# Reshaping a nanobody against a CapF domain protein

The target is a bacterial protein containing the C-terminal domain of capsular polysaccharide assembling protein CapF.

Target sequence: MKLTKIKCTQQDQRGSITDIIEQLEFNGATMIYSKAGSIRGNHYHKQSIQHIYVLEGKMISRSKKIDEEMVEVVVGKGDLISHDHYEAHMFEAIEDTTFLVLSAGLRTGRDYEKDTYRLKVPIAQYN

Starting nanobody, numbered sequentially along the chain: DVQLVESGGGLVQPGGSLRLSCAASESIAGINILAWYRQGPGEQRELVAVIELNGEAHYADSVKGRFTISRDNAKNMVYLLMSNLRPEDTAVYYCNRNSPDPWGQGTQVTVSS

Modelled complex:
């Protein structure tokens, strides 16, 4: 996984502007709310890539690329996670967490579900 | 590969304190995330506290300000210091890196009202 800590790009008396992603073409944007302790994912995509921006809360992000070690990190507000093709991923919420998913490279809806390949074994059990 | 054995549970009065211990069979110095979970009678398991390799700790809202997670990489130990205990903290407590399986036997904490 690629983790980017997104910083405010402009700030003044009116508030702030934060550029999350630049020069991205994407086919879908999904807002997800996960209650504390909930688990999502444990799957990968062959044709799609995903960018996940955490709006509020904290969660454990786990991912595994083919023939690489499992990677785990705590992510929170202002963190951007990027997953490649064939990168298995899952999230476990530590607290109530809201995050935005931007899907690039493949169309959304029924085709996204057809491009979702679920693992039989939880990612956290890989060495 | 790493076996985690929980201990230190017991019976405690409301408002009391208790320290749980988790002994690892191998070095934990290479483990980025270790956690405590709990499961009350007839309830689903819930994540309680998380400790990163760098020592940064994170807590479920239900225990913030009352519980403290720590790790001692040299001793291969993870701890949960529980303060101001409440009856709703009654559960079997588990130390784990891999959710949901395999789980240790856990350690029972009972807070009598």
């Amino acid at each position: 996984m690629k983790l980017t800590k997104i910083k405010c790009t402009q700030q003044d008396q009116r508030g702030s502007i934060t550029d999350i992603i630049e020069q991205l073409e994407f086919n879908g944007a999904t807002m997800i709310y996960s209650k504390a302790g909930s688990i999502r994912g444990n799957h990968y995509h062959k044709q799609s890539i995903q960018h996940i921006y955490v709006l509020e809360g904290k969660m454990i992000s786990r991912s595994k690329k083919i023939d690489e070690e499992m990677v785990e990190v705590v992510v929170g507000k202002g963190d951007l996670i990027s997953h490649d093709h064939y990168e298995a991923h899952m999230f476990e919420a530590i607290e109530d967490t809201t995050f935005l998913v931007l899907s690039a490279g493949l169309r959304t809806g029924r085709d996204y579900e057809k491009d979702t390949y679920r693992l039989k074994v939880p990612i956290a059990q890989y060495n | 590969d790493v076996q985690l054995v929980e201990s230190g549970g017991g019976l405690v009065q409301p408002g009391g304190s208790l320290r749980l211990s988790c002994a690892a069979s191998e070095s934990i110095a290479g483990i980025n995330i270790l956690a405590w979970y709990r499961q009350g009678p007839g309830e689903q398991r819930e994540l309680v506290a998380v400790i990163e390799l760098n020592g940064e700790a994170h807590y479920a809202d239900s225990v913030k300000g009352r519980f403290t997670i720590s790790r001692d990489n040299a001793k291969n130990m993870v701890y949960l210091l529980m303060s101001n205990l409440r009856p709703e903290d009654t559960a079997v407590y588990y130390c784990n890196r891999n959710s949901p399986d395999p789980w240790g036997q856990g350690t029972q904490v009972t807070v009598s009202s």

Nothing here is measured: all structures and effects on binding are computed predictions.

## CDR1 and its neighbouring loops

The first variant puts phenylalanine in place of both Asn32 in the binder's CDR1 and Tyr59 in CDR2. Neither original residue has known contacts, because the starting design, our current lead, cannot be placed reliably on the target. After these mutations, the binder is predicted to hold on more loosely than the lead does. Its placement stays uncertain, so contacts cannot explain why, and both mutations are dropped.

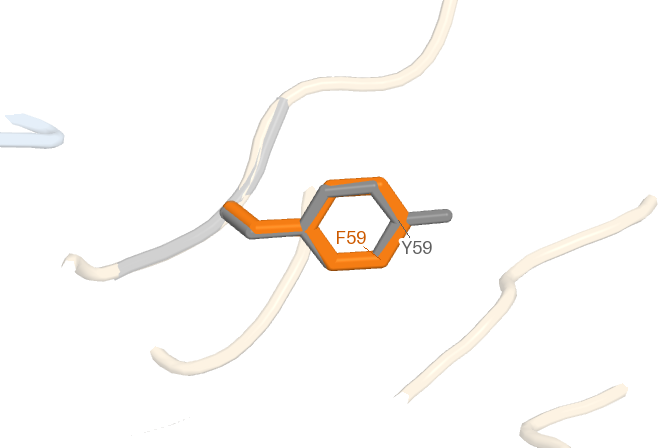
Phenylalanine in place of Tyr59, with the old side chain gray, the new one orange, and no target residue (otherwise blue) near enough to draw. Throughout, dashed lines are the polar contacts of just the one model drawn; a bond that most other predictions lack is treated as absent in the text.

Next come lysine in place of Asn32 and threonine in place of Asn98 in CDR3. Of the lead and this variant, the better predicted binder is the lead. The added positive charge and branched side chain yield no definite interface.

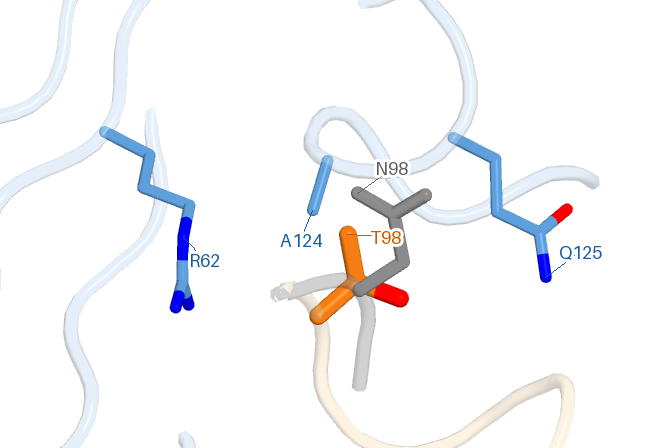
Threonine in place of Asn98, with target Arg62, Ala124 and Gln125.

Valine in place of Ile33 shortens a CDR1 side chain, while leucine in place of Asp101 removes a CDR3 charge. The computed outcome, relative to the lead, is a loss. How this variant sits on the target is unresolved.

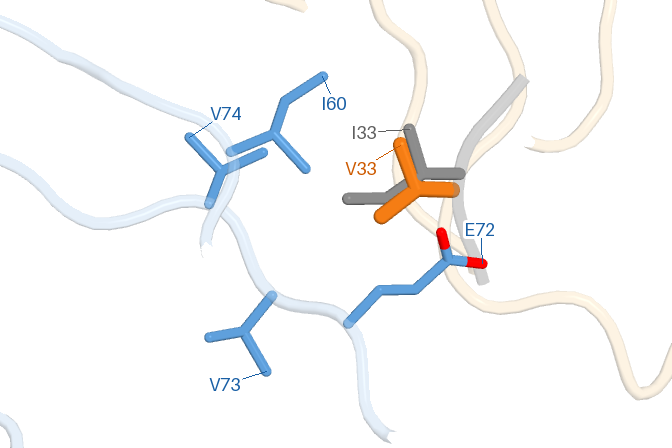
Valine in place of Ile33, with target Ile60, Glu72, Val73 and Val74.

The same two positions now become neutral and polar, with asparagine in place of both Ile33 and Asp101. The modelled complex seems more loosely bound, and it offers no dependable contacts to interpret.

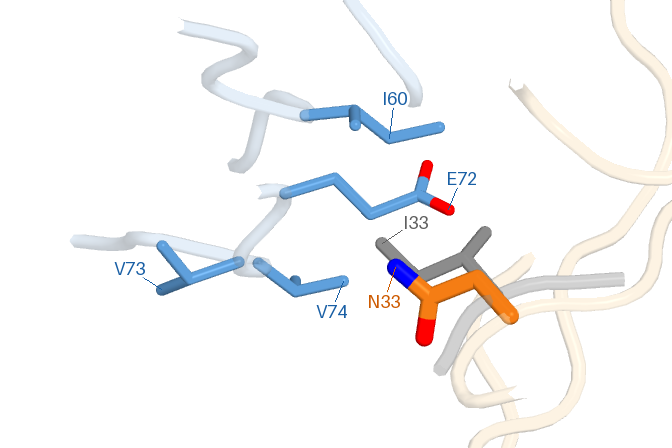
Asparagine in place of Ile33, with target Ile60, Glu72, Val73 and Val74.

Tryptophan in place of Ile33 adds a large ring to CDR1, alongside asparagine in place of Ser99 in CDR3. Predicted engagement of the target wanes. Without a settled orientation, the loss cannot be traced to either mutation.

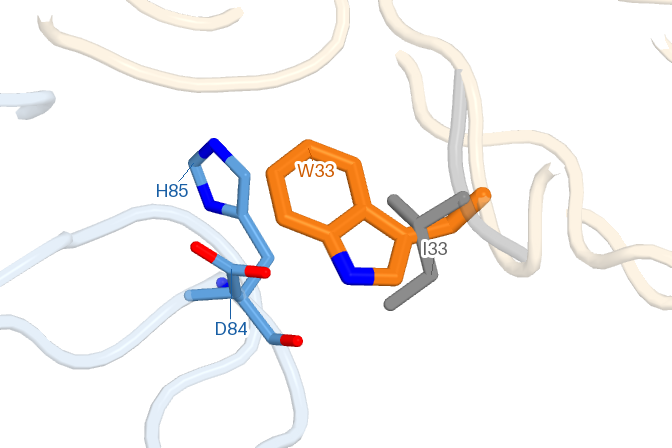
Tryptophan in place of Ile33, with the old binder overlaid on the new pose beside target Asp84 and His85.

Aspartate in place of Asn32 and asparagine in place of Asp101 effectively move a negative charge from CDR3 to CDR1. In this binder, the pair is predicted to reduce binding. The geometry is too uncertain to show what that charge would face.

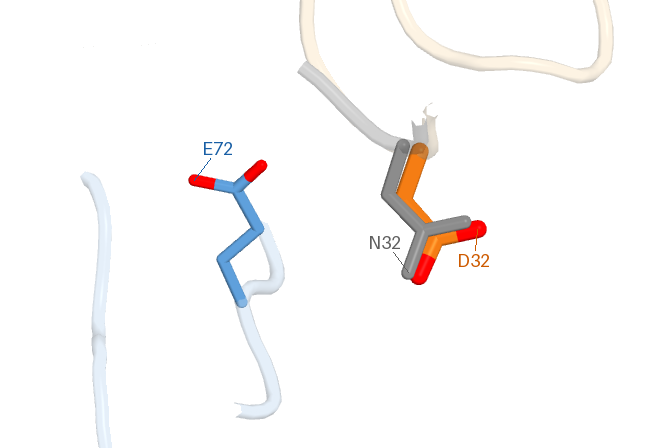
Aspartate in place of Asn32, with target Glu72.

## CDR2 paired with the other loops

Aspartate in place of His58 makes CDR2 more acidic, and leucine in place of Pro100 removes a backbone constraint from CDR3. The binder is expected to grip the target less tightly than the current lead, still the starting design. No trustworthy binding mode emerges.

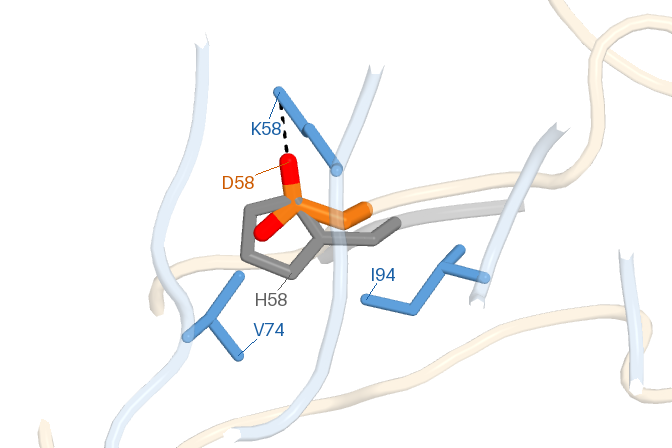
Aspartate in place of His58, with target Lys58, Val74 and Ile94.

Threonine in place of Val50 in CDR2 and glutamine in place of Pro100 make two nonpolar positions polar. Between this variant and the lead, the prediction favors the lead, with no firm structure to supply a reason.

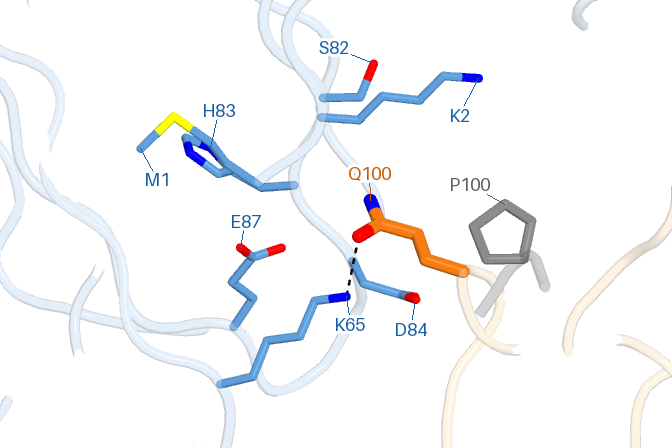
Glutamine in place of Pro100, with the old binder overlaid on the new pose near target residues including Lys65, His83, Asp84 and Glu87.

Arginine in place of Asn32 and glutamate in place of Tyr59 introduce opposite charges. Against the lead, the predicted result is a loss. Whether either charge finds a partner on the target is unclear.

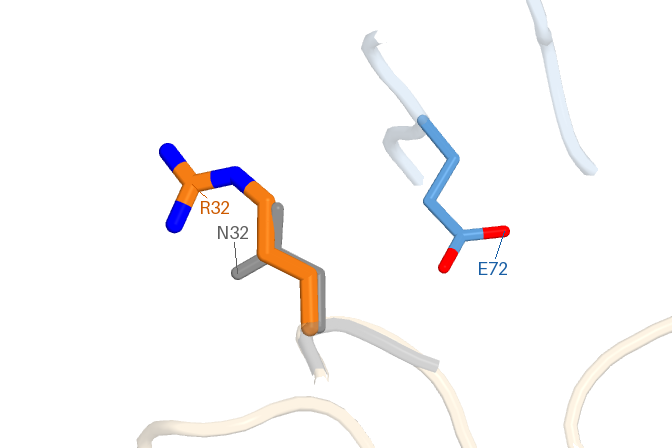
Arginine in place of Asn32, with target Glu72.

Phenylalanine in place of both Ile33 and Tyr59 adds a ring to CDR1 and removes a hydroxyl from CDR2. The computed complex appears less tightly bound than the lead's, and its arrangement remains in doubt. None of the mutations so far is carried forward.

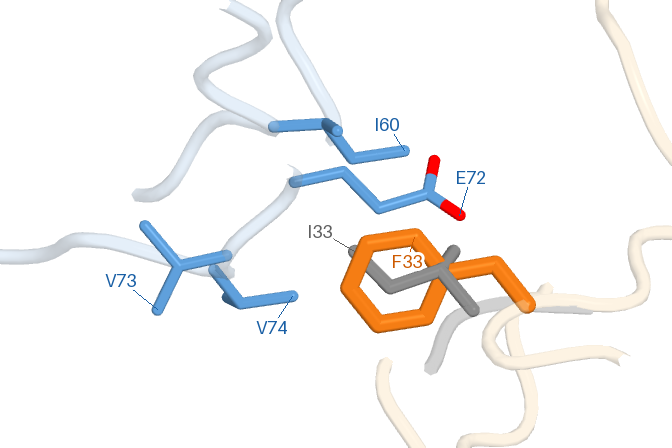
Phenylalanine in place of Ile33, with target Ile60, Glu72, Val73 and Val74.

## The loops and the target's strands

Glycine in place of Asn98 and alanine in place of Asp101 trim two polar CDR3 side chains that have no established contacts. Predicted engagement of the target intensifies, and this variant becomes the current lead.

The binder now has a well-defined position, yet Gly98 only grazes target Arg62 and Glu92, and Ala101 makes no consistent contact. The benefit is therefore probably indirect. Glycine may let the loop bend into a better fit, or losing the aspartate may remove an unfavorable charge. Neither mutation is tested alone, so the credit belongs to the pair.

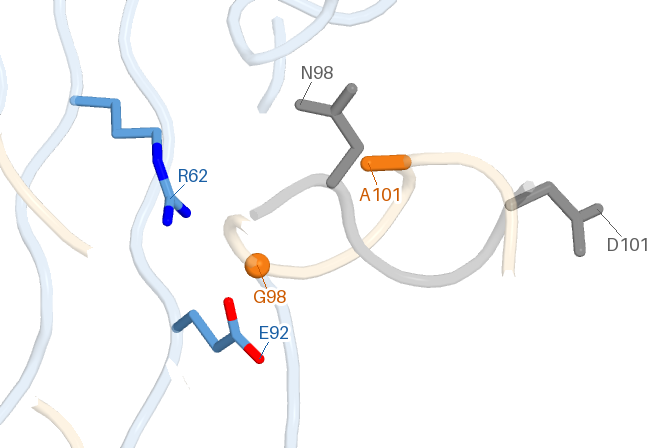
Glycine in place of Asn98 and alanine in place of Asp101, with the old binder overlaid on the new pose beside target Arg62 and Glu92.

On this lead, tryptophan goes in place of both His58 and Ser99. His58 hydrogen-bonds to target Lys58 and rests against it, Val74 and Ile94, while Ser99 makes a backbone hydrogen bond to target Glu92. The pair is predicted to reduce binding sharply. The binder no longer settles in one position, plausibly because one or both large rings cannot fit where smaller residues already meet the target.

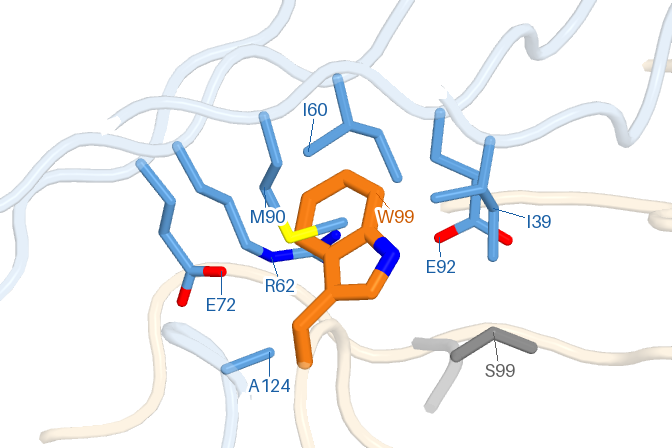
Tryptophan in place of Ser99, overlaid on the lead's pose among target residues including Ile39, Arg62, Met90 and Glu92.

In CDR1, the next variant has arginine in place of Asn32 and valine in place of Ile33. Asn32 lies against target Glu72, and Ile33 touches target Ile60, Glu72 and Val73, with a backbone hydrogen bond to Glu72. After these mutations, the binder is predicted to hold on far more loosely than the lead. Its placement becomes unreliable. Valine may leave a hydrophobic gap, and arginine may fit poorly despite the nearby acid.

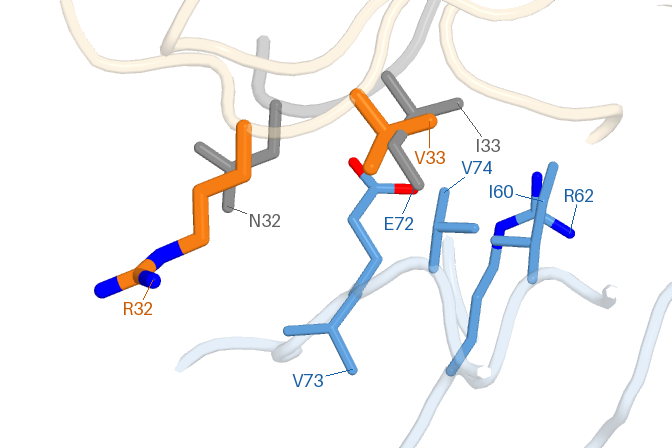
Valine in place of Ile33 and arginine in place of Asn32, with target Ile60, Arg62, Glu72, Val73 and Val74.

Leucine in place of Asn32 alters the same contact with target Glu72, and proline in place of Arg97 changes a CDR3 residue that forms a backbone hydrogen bond to target Arg62. Of the two designs, the lead is by far the better predicted binder. The variant has no clear docking position. Proline restricts the backbone and lacks an amide hydrogen, so it may distort the loop, while leucine offers the target's acid no polar partner.

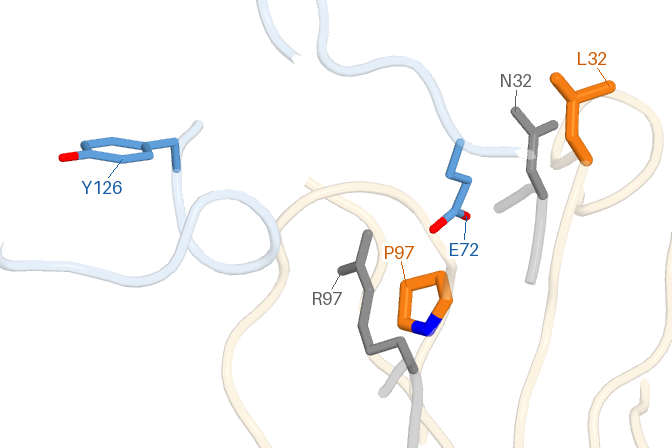
Proline in place of Arg97 and leucine in place of Asn32, with target Glu72 and Tyr126.

Aspartate in place of Glu52 shortens a CDR2 residue that leans on target Val74, and serine in place of Arg97 shortens the one bonded to target Arg62. The computed outcome is a loss relative to the lead, which stays. The new contacts are uncertain. Aspartate may fall short of Val74, or the arginine side chain may help to shape CDR3.

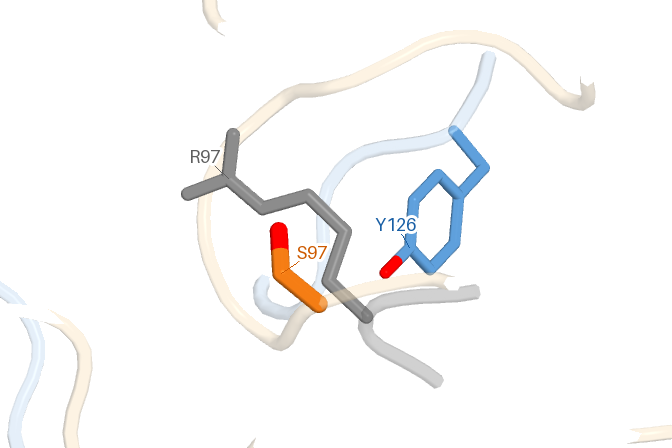
Serine in place of Arg97, with target Tyr126.

## CDR3 and the target's C-terminal stretch

Now the binder takes glutamine in place of Asn32, beside target Glu72, and tyrosine in place of Pro100, which touches only target Pro122. The modelled complex seems much more tightly bound. This variant becomes the current lead, retaining Gly98 and Ala101.

Gln32 still rests on target Glu72, while Tyr100 spreads across target Arg62, Met70, Ile123 and Ala124. The binder's Ser99 also gains a hydrogen bond to target Glu92. An aromatic ring suits such a patch, since it can cover nonpolar side chains and lie along an arginine. The contacts suggest that tyrosine contributes most, although no variant separates it from glutamine.

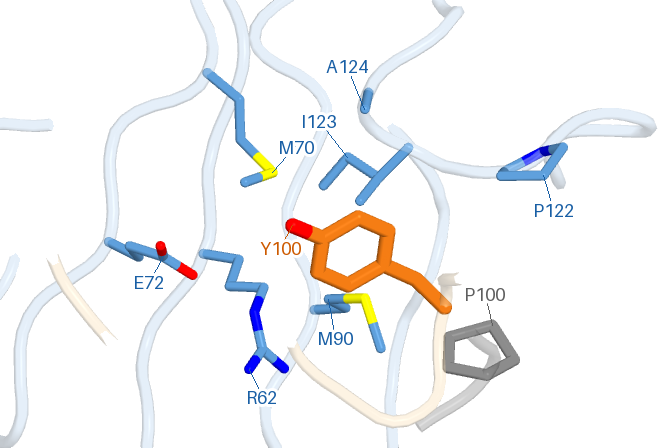
Tyrosine in place of Pro100, among target residues including Arg62, Met70, Pro122, Ile123 and Ala124.

Valine in place of Gly98 adds bulk where the binder just brushes target Arg62 and Glu92, and arginine in place of Tyr100 exchanges the ring on that patch for a charge. Predicted engagement wanes steeply, so the lead stays.

Val98 meets target Ile60 and Arg62, with a backbone hydrogen bond to the latter. Arg100 lies along target Gln125 and hydrogen-bonds to target Asn127 and the backbones of Ala124 and Tyr126. However, the tyrosine's packing is gone, the binder's Tyr37 and Leu47 no longer press on target Glu92, and its Val50 leaves target Ile60. The new bonds seem to come at the expense of the wider fit.

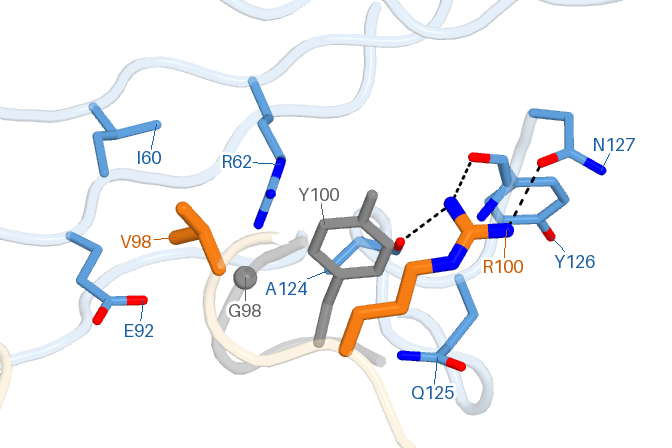
Arginine in place of Tyr100 and valine in place of Gly98, with target Ile60, Arg62, Glu92 and Ala124 through Asn127.

Leucine in place of Ile33 shifts the branch of a side chain touching target Ile60, Glu72 and Val73. With it comes isoleucine in place of Tyr100, over target Arg62, Met70, Ile123 and Ala124. Together they are predicted to reduce binding greatly.

Leu33 touches target Ile60, Glu72 and Val74 but lacks the backbone hydrogen bond. Ile100 reaches only target Ala124, and the binder's Ser99 loses contact with target Ile39. Hydrophobic character alone is apparently not enough, and shape and reach probably matter too.

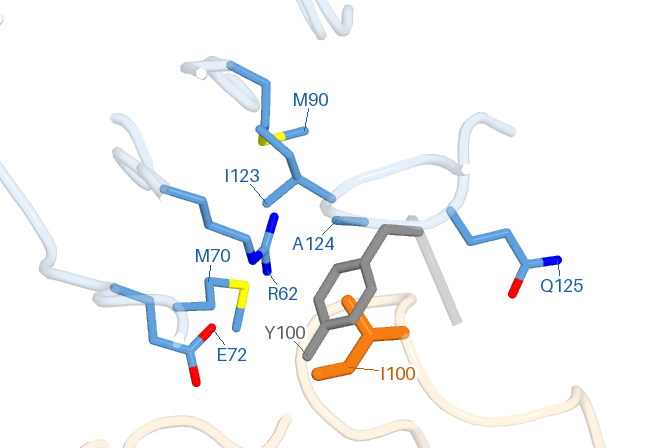
Isoleucine in place of Tyr100, among target residues including Arg62, Met70, Ile123 and Ala124.

## The whole interface

The best design carries glutamine in place of Asn32, glycine in place of Asn98, tyrosine in place of Pro100 and alanine in place of Asp101. It is predicted to bind far better than the start, through a confidently modelled interface.

Final sequence: DVQLVESGGGLVQPGGSLRLSCAASESIAGIQILAWYRQGPGEQRELVAVIELNGEAHYADSVKGRFTISRDNAKNMVYLLMSNLRPEDTAVYYCNRGSYAPWGQGTQVTVSS

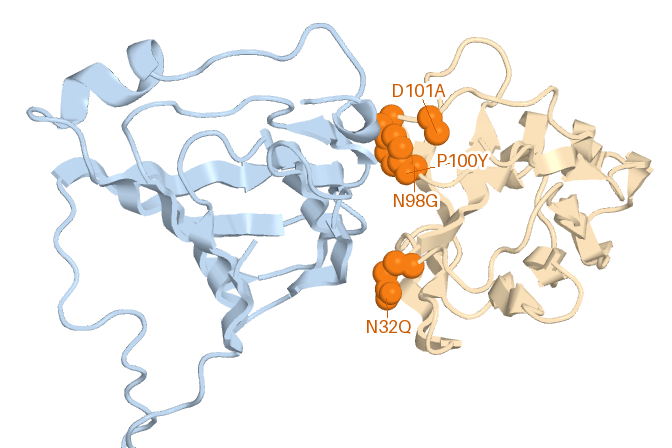
The final complex, with the target pale blue, the binder pale orange and the side chains that differ from the start as orange spheres.

The predictions favor a CDR3 with small residues at 98 and 101 and an aromatic ring at 100, covering target Arg62, Met70, Ile123 and Ala124. In the same loop, Arg97 and a compact, polar Ser99 supply hydrogen bonds to target Arg62 and Glu92, respectively.

On the target's strands, they favor a neutral amide at binder position 32 beside target Glu72, and isoleucine at 33 against target Ile60, Glu72 and Val73. The binder's Val50, Glu52 and His58 cover the hydrophobic target residues Ile60, Val74 and Ile94, with His58 also bonding to target Lys58. The framework takes part too: Tyr37 hydrogen-bonds to target Glu92, Leu47 touches target Glu92 and Ile94, and Lys64 forms a salt bridge with target Glu95. The binder's Asp61 sits near that same acid, a possible repulsion that remains untested.

The predictions argue against replacing Ile33, putting tryptophan at 58 and 99, putting proline or serine at 97, and trading Tyr100 for arginine or isoleucine. Each warning rests on paired mutations, but together they point toward a binder that fills the patch around position 100 while keeping its close fit along the strands.